# Mutations in a minibinder against Asp-hemolysin

The target is Asp-hemolysin from Botrytis.

Target sequence: MPGNQLDGYGDWVVLHIINSMMSAQIEIKNVYLKHGKFHEMGNKDAEVSPATVNTYTIAPNTAKDIPSCGRASALYGTEGNVEVWAEGTKICKLFWSDPYSGNNDFQVQDYKMGPDSPYVVAVGDWNRSGGSLGNVHVEIAKKG

Starting minibinder: MKTARRARYIRNKDGTVKSVEVVFDDERVLITSAYSKNGVTFYPTENGAIFVRYEDRVYRLER

The two are predicted to dock like this:
Amino acid sequence: MPGNQLDGYGDWVVLHIINSMMSAQIEIKNVYLKHGKFHEMGNKDAEVSPATVNTYTIAPNTAKDIPSCGRASALYGTEGNVEVWAEGTKICKLFWSDPYSGNNDFQVQDYKMGPDSPYVVAVGDWNRSGGSLGNVHVEIAKKG
Amino acid sequence: MKTARRARYIRNKDGTVKSVEVVFDDERVLITSAYSKNGVTFYPTENGAIFVRYEDRVYRLER
Repeated sequence: MPGNQLDGYGDWVVLHIINSMMSAQIEIKNVYLKHGKFHEMGNKDAEVSPATVNTYTIAPNTAKDIPSCGRASALYGTEGNVEVWAEGTKICKLFWSDPYSGNNDFQVQDYKMGPDSPYVVAVGDWNRSGGSLGNVHVEIAKKG
Repeated sequence: MKTARRARYIRNKDGTVKSVEVVFDDERVLITSAYSKNGVTFYPTENGAIFVRYEDRVYRLER
């Protein structure tokens, strides 16, 4: 869009992390933001630092949103990763890339599939095409 | 890679599990009666929800 458009705000993601464990708290750790910014939910002008996101916890049977978007003055969109931890162990790394131009990407990294992990990580649909990744649902459950 | 729309139990009239249905692209149904058979793995969880892994994707099983 031309003129006074905040172009970077159109490149956004919301990590909607659902803690479906009965007693274990999720901790967000080792936050890295290559491009863009975190912000308050519903207010892209209210920047939230990576250090603040790195303190996030998600109580059992609750969910938390971690939104990110491109910076108004930058044509890079948003790209980064956060680690999802519980019970003193890393469950996985969530990687997102919503570039200013080109296709979006979302990956669950460092997650041991099948019998090696005591946790389940289930990811909902996300927008692969250009534009926003959208609200990406990531559900964490504990095998038992 | 296919995206599954849902995974659920198929139950007998008495409520016991007959098989599991995994639906891909709304045009395809994969029904299994055994864990790990046909590349399907079940992950029961502590709160009673069950997840299904198929071809490196994990889906919540509808009850």

All structures and binding outcomes here are computed predictions, not laboratory measurements.

Mutant 1. The binder's loop residue T3 only grazes target D125. Is the interaction with the target likely to be reinforced by T3H? Result: No, likely left as is. H3 also just grazes D125, which may explain the lack of effect. The starting design remains the running best.

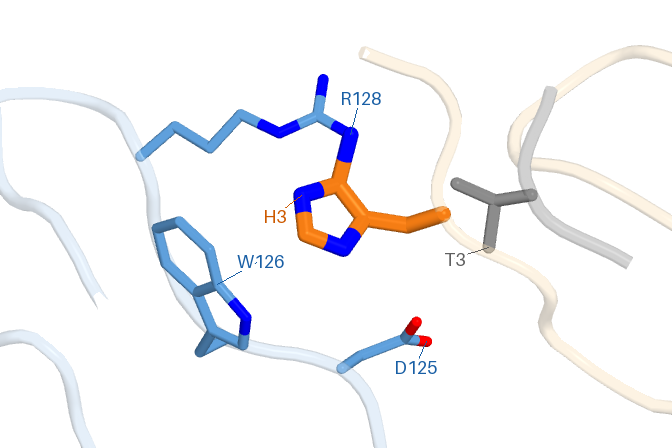
T3H near target D125, W126 and R128, with the old side chain gray, the new one orange and target residues blue. Dashes in these pictures mark polar contacts in a single prediction; only those that persist from model to model count as bonds in the text.

Mutant 2. Y59, on binder strand 6, has no lasting contact with the target. Is predicted binding better after Y59F, or not? Result: Not better; about unchanged. F59 merely brushes target A122, so the hydroxyl seems to matter little. The mutation is not kept.

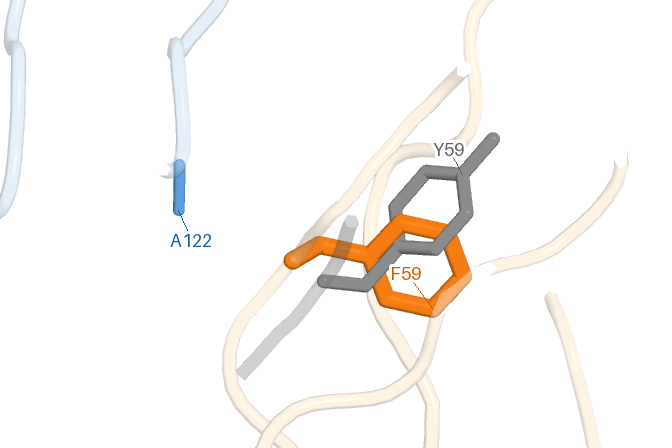
Y59F beside target A122.

Mutant 3. Binder T3 grazes target D125, and binder V58 rests on target A122. In a binder loop, E46 lies against target M22 and K142 and hydrogen-bonds to both backbones. F51, on binder strand 5, covers target V120, A122, E139 and A141. Is the mutant with T3S, E46V, F51L and V58M predicted to strengthen or weaken binding? Result: Predicted to weaken it greatly. No reliable binding pose emerges. Leucine may fill the ring's space poorly, but no single mutation can be blamed.

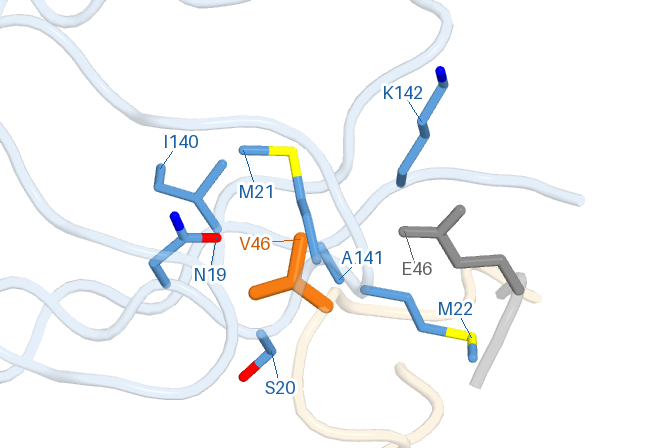
E46V overlaid on the earlier pose, near target M21, M22 and K142.

Mutant 4. The binder's loop residue N47 hydrogen-bonds to the backbone of target S20 and leans on target M22. How does N47Y stack up against the running best on predicted binding? Result: Behind it. The binder can no longer be placed with confidence. Tyrosine is probably too large to reproduce the short amide's hydrogen bond.

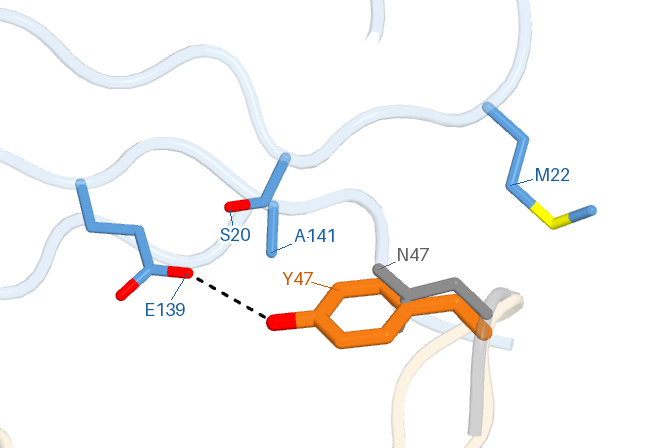
N47Y with target S20, M22, E139 and A141.

Mutant 5. Binder F51 sits on the target's strands at V120, A122, E139 and A141. Is F51K expected to be favourable or unfavourable for binding? Result: Strongly unfavourable. The modelled complex has no dependable arrangement. Although lysine could pair with target E139, it likely suits this mostly nonpolar patch much less than a flat, hydrophobic ring does.

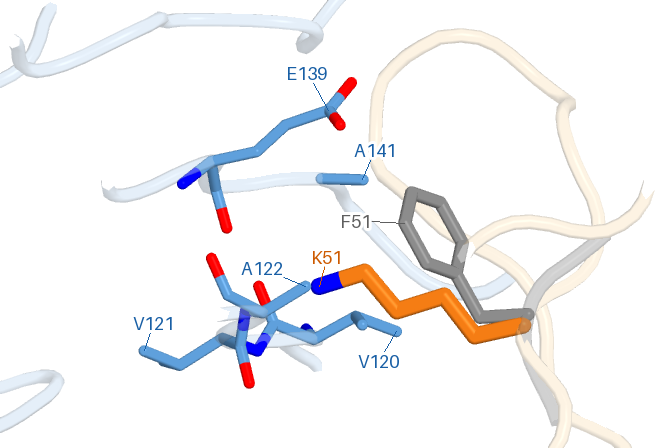
F51K overlaid on the earlier pose, near target V120, A122, E139 and A141.

Mutant 6. Binder Y43, on strand 4, touches target G114, V120 and K143 and hydrogen-bonds to the G114 backbone. Binder F51 covers the nonpolar patch, D56 brushes target M113, and R60 forms a salt bridge with target E139. Is the interaction likely to be reinforced by Y43F, F51Y, D56E and R60L together? Result: No, likely undermined. The pose is uncertain. Removing the Y43 hydroxyl and the R60 charge could cost polar bonds, though the effects cannot be separated.

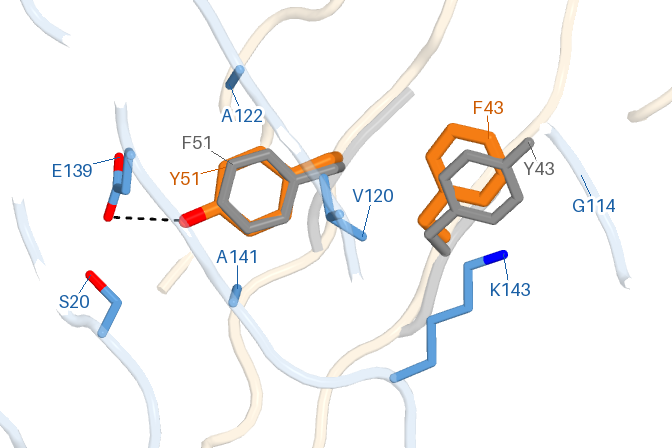
F51Y and Y43F with target G114, V120, E139 and K143.

Mutant 7. Binder Y43, E46 and N47 hydrogen-bond to the target backbone at G114, M22 and S20 respectively, while binder F51 covers the patch around target V120. Is predicted binding better after Y43F, E46R, N47Y and F51M, or not? Result: Not. It is far worse. No trustworthy pose is found. N47Y is unfavourable even alone, and the other mutations plausibly add to the loss.

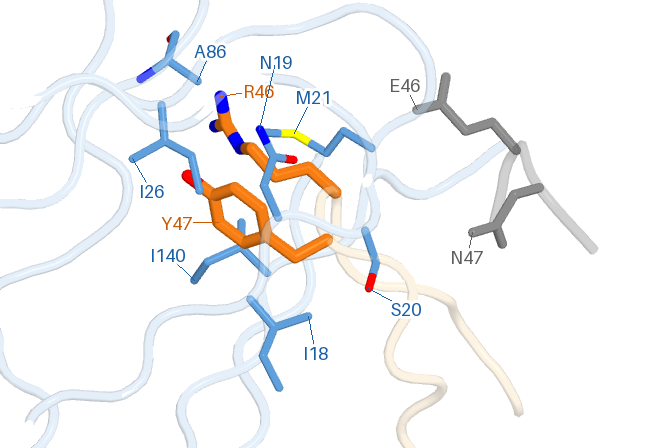
E46R and N47Y overlaid on the earlier pose, near target N19, S20 and M21.

Mutant 8. In the binder's loops, A4 and N38 make no lasting target contact, E46 holds target M22 and K142, and D56 grazes target M113. Is the mutant with A4N, N38P, E46D and D56N predicted to strengthen or weaken binding? Result: Predicted to strengthen it, and all four mutations enter the running best. D46 keeps both backbone hydrogen bonds and lies against target M21 and M22. N4, P38 and N56 have no steady partner, and binder Y43 and R53 lose their hold on target G114 and M113 respectively. The shorter acid may fit better, or proline may stiffen its loop, but neither is tested alone.

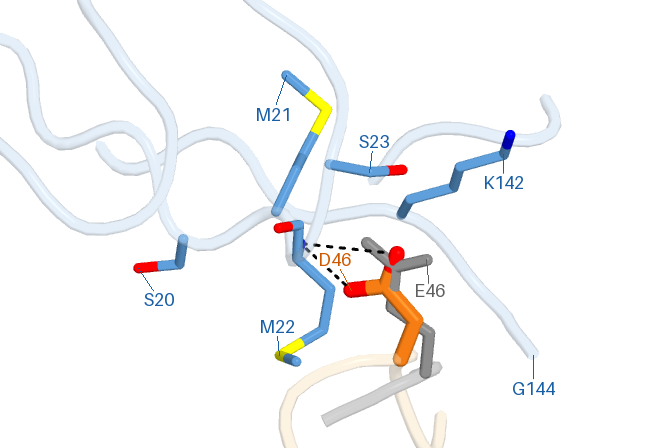
E46D with target M21, M22 and K142.

Mutant 9. Binder M1 and K2 skim target N127, with K2 also grazing target D125. Binder D46 engages target M21, M22 and K142, and F51 still covers its patch. How does the mutant with M1Q, K2H, D46E and F51L stack up against the running best on predicted binding? Result: Far behind it. Its placement is unreliable. Since the starting design accommodates E46, losing the F51 ring is a likelier cause, though unproven.

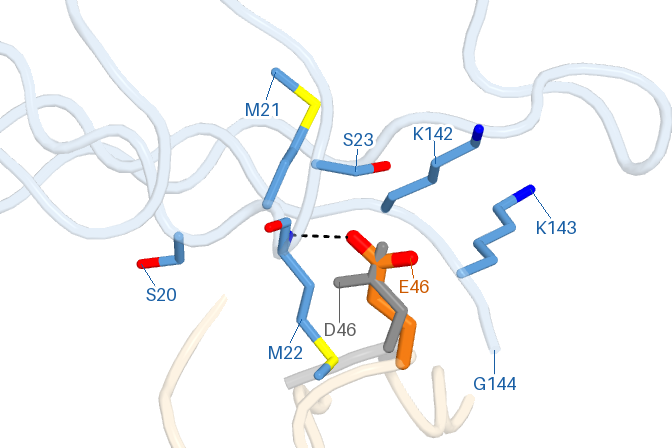
D46E with target M21, M22 and K142.

Mutant 10. R53, on binder strand 5, now only brushes target P115. Is R53E expected to be favourable or unfavourable for binding? Result: Favourable, and it joins the running best. E53 settles against target M113. Elsewhere, binder K2 meets target W126 and binder T3 hydrogen-bonds to that residue's backbone, while binder V58 leaves target A122. The shorter, oppositely charged side chain may let the binder shift and engage its N-terminus.

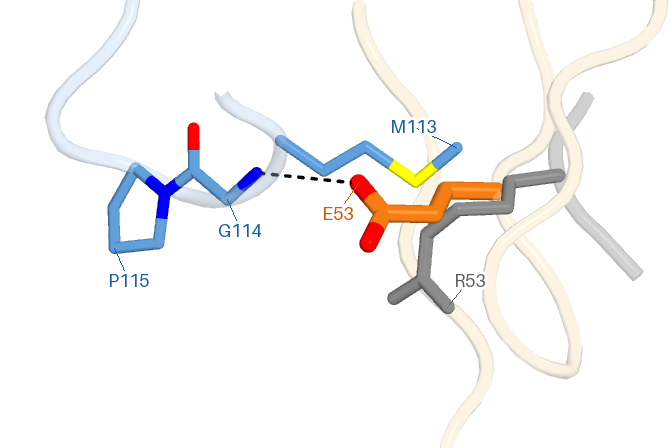
R53E with target M113, G114 and P115.

Mutant 11. R57, on binder strand 6, makes only glancing contact with target M113. Is the interaction likely to be reinforced by R57W? Result: Yes, likely reinforced, and the mutation is carried forward. W57 lies against target V123 and W126, and binder T3 gains contact with target D125 and R128. The broad indole ring probably buries hydrophobic surface that arginine leaves unused.

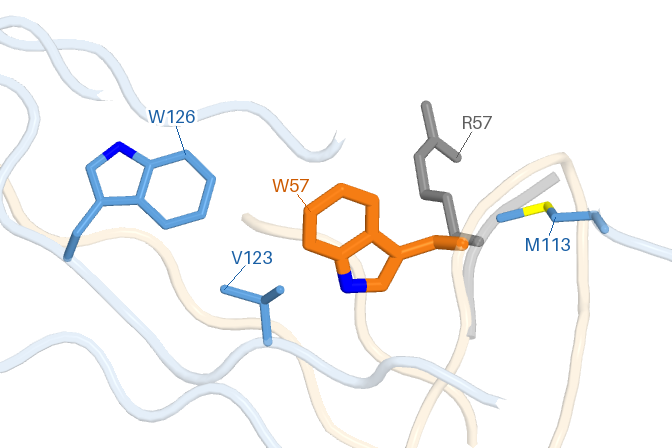
R57W with target M113, V123 and W126.

Mutant 12. Binder F51 still contacts target V120, A122, E139 and A141. Is predicted binding better after F51Y alone, or not? Result: Not. It is much worse. Y51 keeps those contacts and even adds a hydrogen bond to E139, while binder V58 trades target Y111 for A122 and a backbone bond with V123. The contacts do not explain the loss. Perhaps stripping water from the hydroxyl costs more than its bond repays.

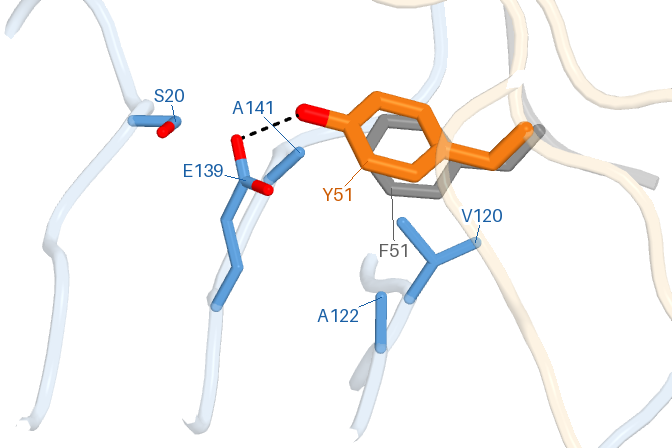
F51Y with target V120, A122, E139 and A141.

Mutant 13. P44, on binder strand 4, shares a backbone hydrogen bond with target G144. Is P44E predicted to strengthen or weaken binding? Result: Predicted to weaken it sharply. E44 retains that bond, but binder E53 loses its bond to target G114, and binder V58 moves from target V121 to V120. Proline's rigidity may help position the surrounding strands.

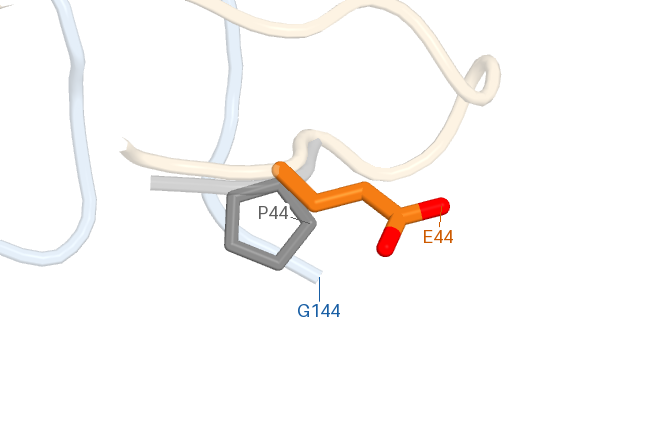
P44E beside target G144.

Mutant 14. Binder D25 forms a salt bridge with target R128, and N47 bonds to target S20 while touching M22. Binder N56 and Y59 graze target M113 and A122 respectively. How does the mutant with D25Y, N47V, N56W and Y59F stack up against the running best on predicted binding? Result: Far behind it. Y25 has no steady partner, V47 touches target S20, M21 and M22 without hydrogen bonding, and W56 and F59 contribute little contact. Binder M1 and T3 lose hydrogen bonds, although R5 gains some. The lost polar pairings probably outweigh the gains.

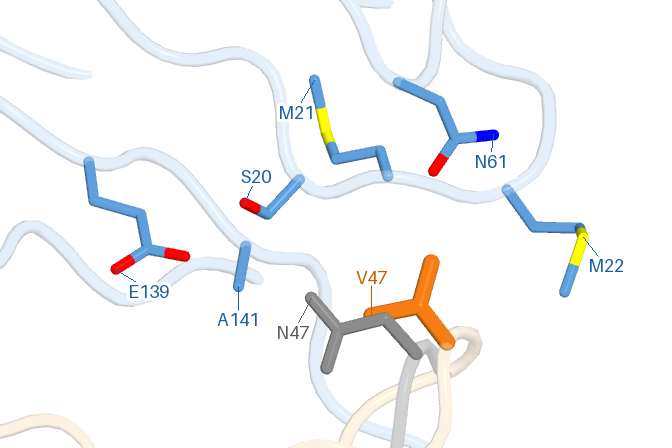
N47V with target S20, M21 and M22.

Mutant 15. The backbone of binder M1 bonds to target R128 and S129, while binder R6 has no steady contact. Binder N47 bonds to target S20, and V58 rests on target Y111, M113 and V121. Is combining M1L, R6K, N47D and V58I expected to be favourable or unfavourable for binding? Result: Very unfavourable. L1 keeps its backbone bonds and K6 stays unengaged, but D47 loses the S20 bond and sits near target E139. I58 shifts to target Y111, V120 and A122, and binder T3, N4 and E53 lose contacts. Repulsion between D47 and E139 is one plausible contributor.

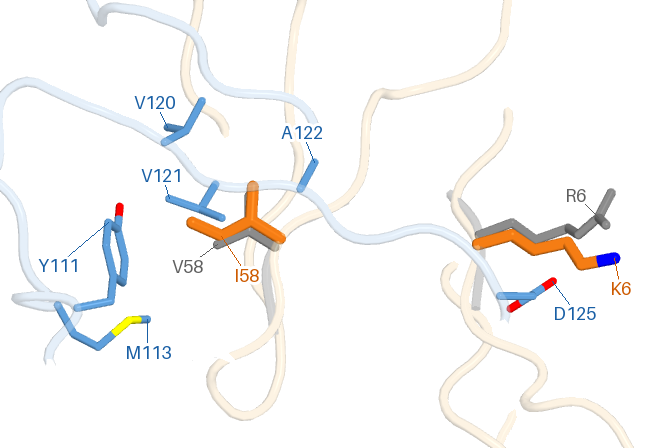
V58I and R6K with target Y111, V120, A122 and D125.

Mutant 16. Binder K2 and T3 lie against target D125 and W126, with T3 hydrogen-bonding to both. The backbone of binder N4 bonds to target D125, and binder D25 pairs with target R128. Is the interaction likely to be reinforced by K2R, T3I, N4A and D25E? Result: No, likely undermined severely. R2 disengages, I3 keeps only packing with W126, A4 just grazes D125, and E25 brings a like charge near D125. Binder M1 and R5 also lose backbone bonds. The N-terminal network seems to unravel, perhaps partly because isoleucine lacks threonine's hydroxyl.

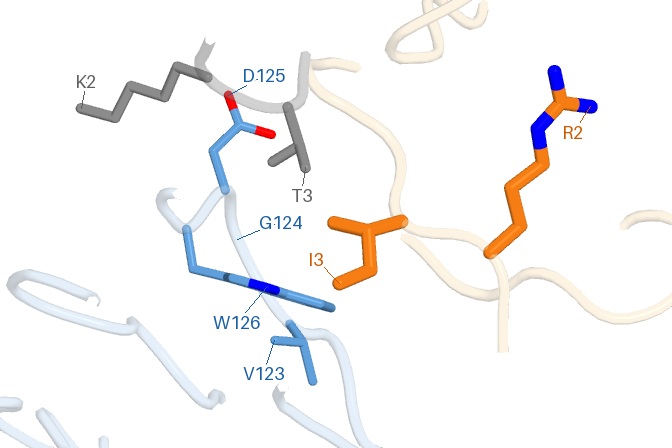
T3I and K2R near target D125 and W126, with the old binder overlaid on the new pose.

The overall best is mutant 11, which carries A4N, N38P, E46D, R53E, D56N and R57W and is predicted to bind far better than the starting design.

Final sequence: MKTNRRARYIRNKDGTVKSVEVVFDDERVLITSAYSKPGVTFYPTDNGAIFVEYENWVYRLER

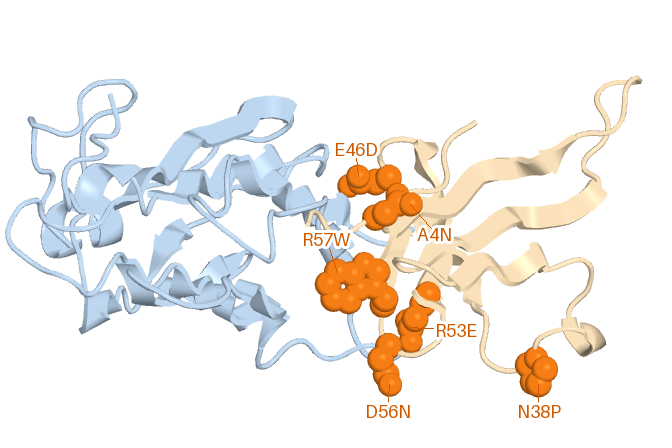
The final complex, with the target pale blue, the binder pale orange and side chains that differ from the start as orange spheres.

The predictions favour hydrophobic cover for the target's strands. Binder F51 supplies a nonpolar ring over target V120, A122 and A141, and W57 adds a large aromatic against target V123 and W126. Binder Y43 and V58 extend this packing.

Around that core, they favour compact polar side chains. Binder D46 bonds to the target backbone at M22 and K142, the neutral N47 does so at S20, and E53 at G114. Binder T3 and the neighbouring backbone hold the target loop from D125 to S129, while binder D25 and R60 form salt bridges with target R128 and E139 respectively. Proline is preferred to glutamate at binder position 44.

Changes to avoid in the binder are charge or a hydroxyl at 51, a bulky ring at 47 and an acid at 44. Combined mutants also argue, less directly, against aliphatic replacements for F51, an acid at 47, and removing the salt bridges or N-terminal hydrogen bonds.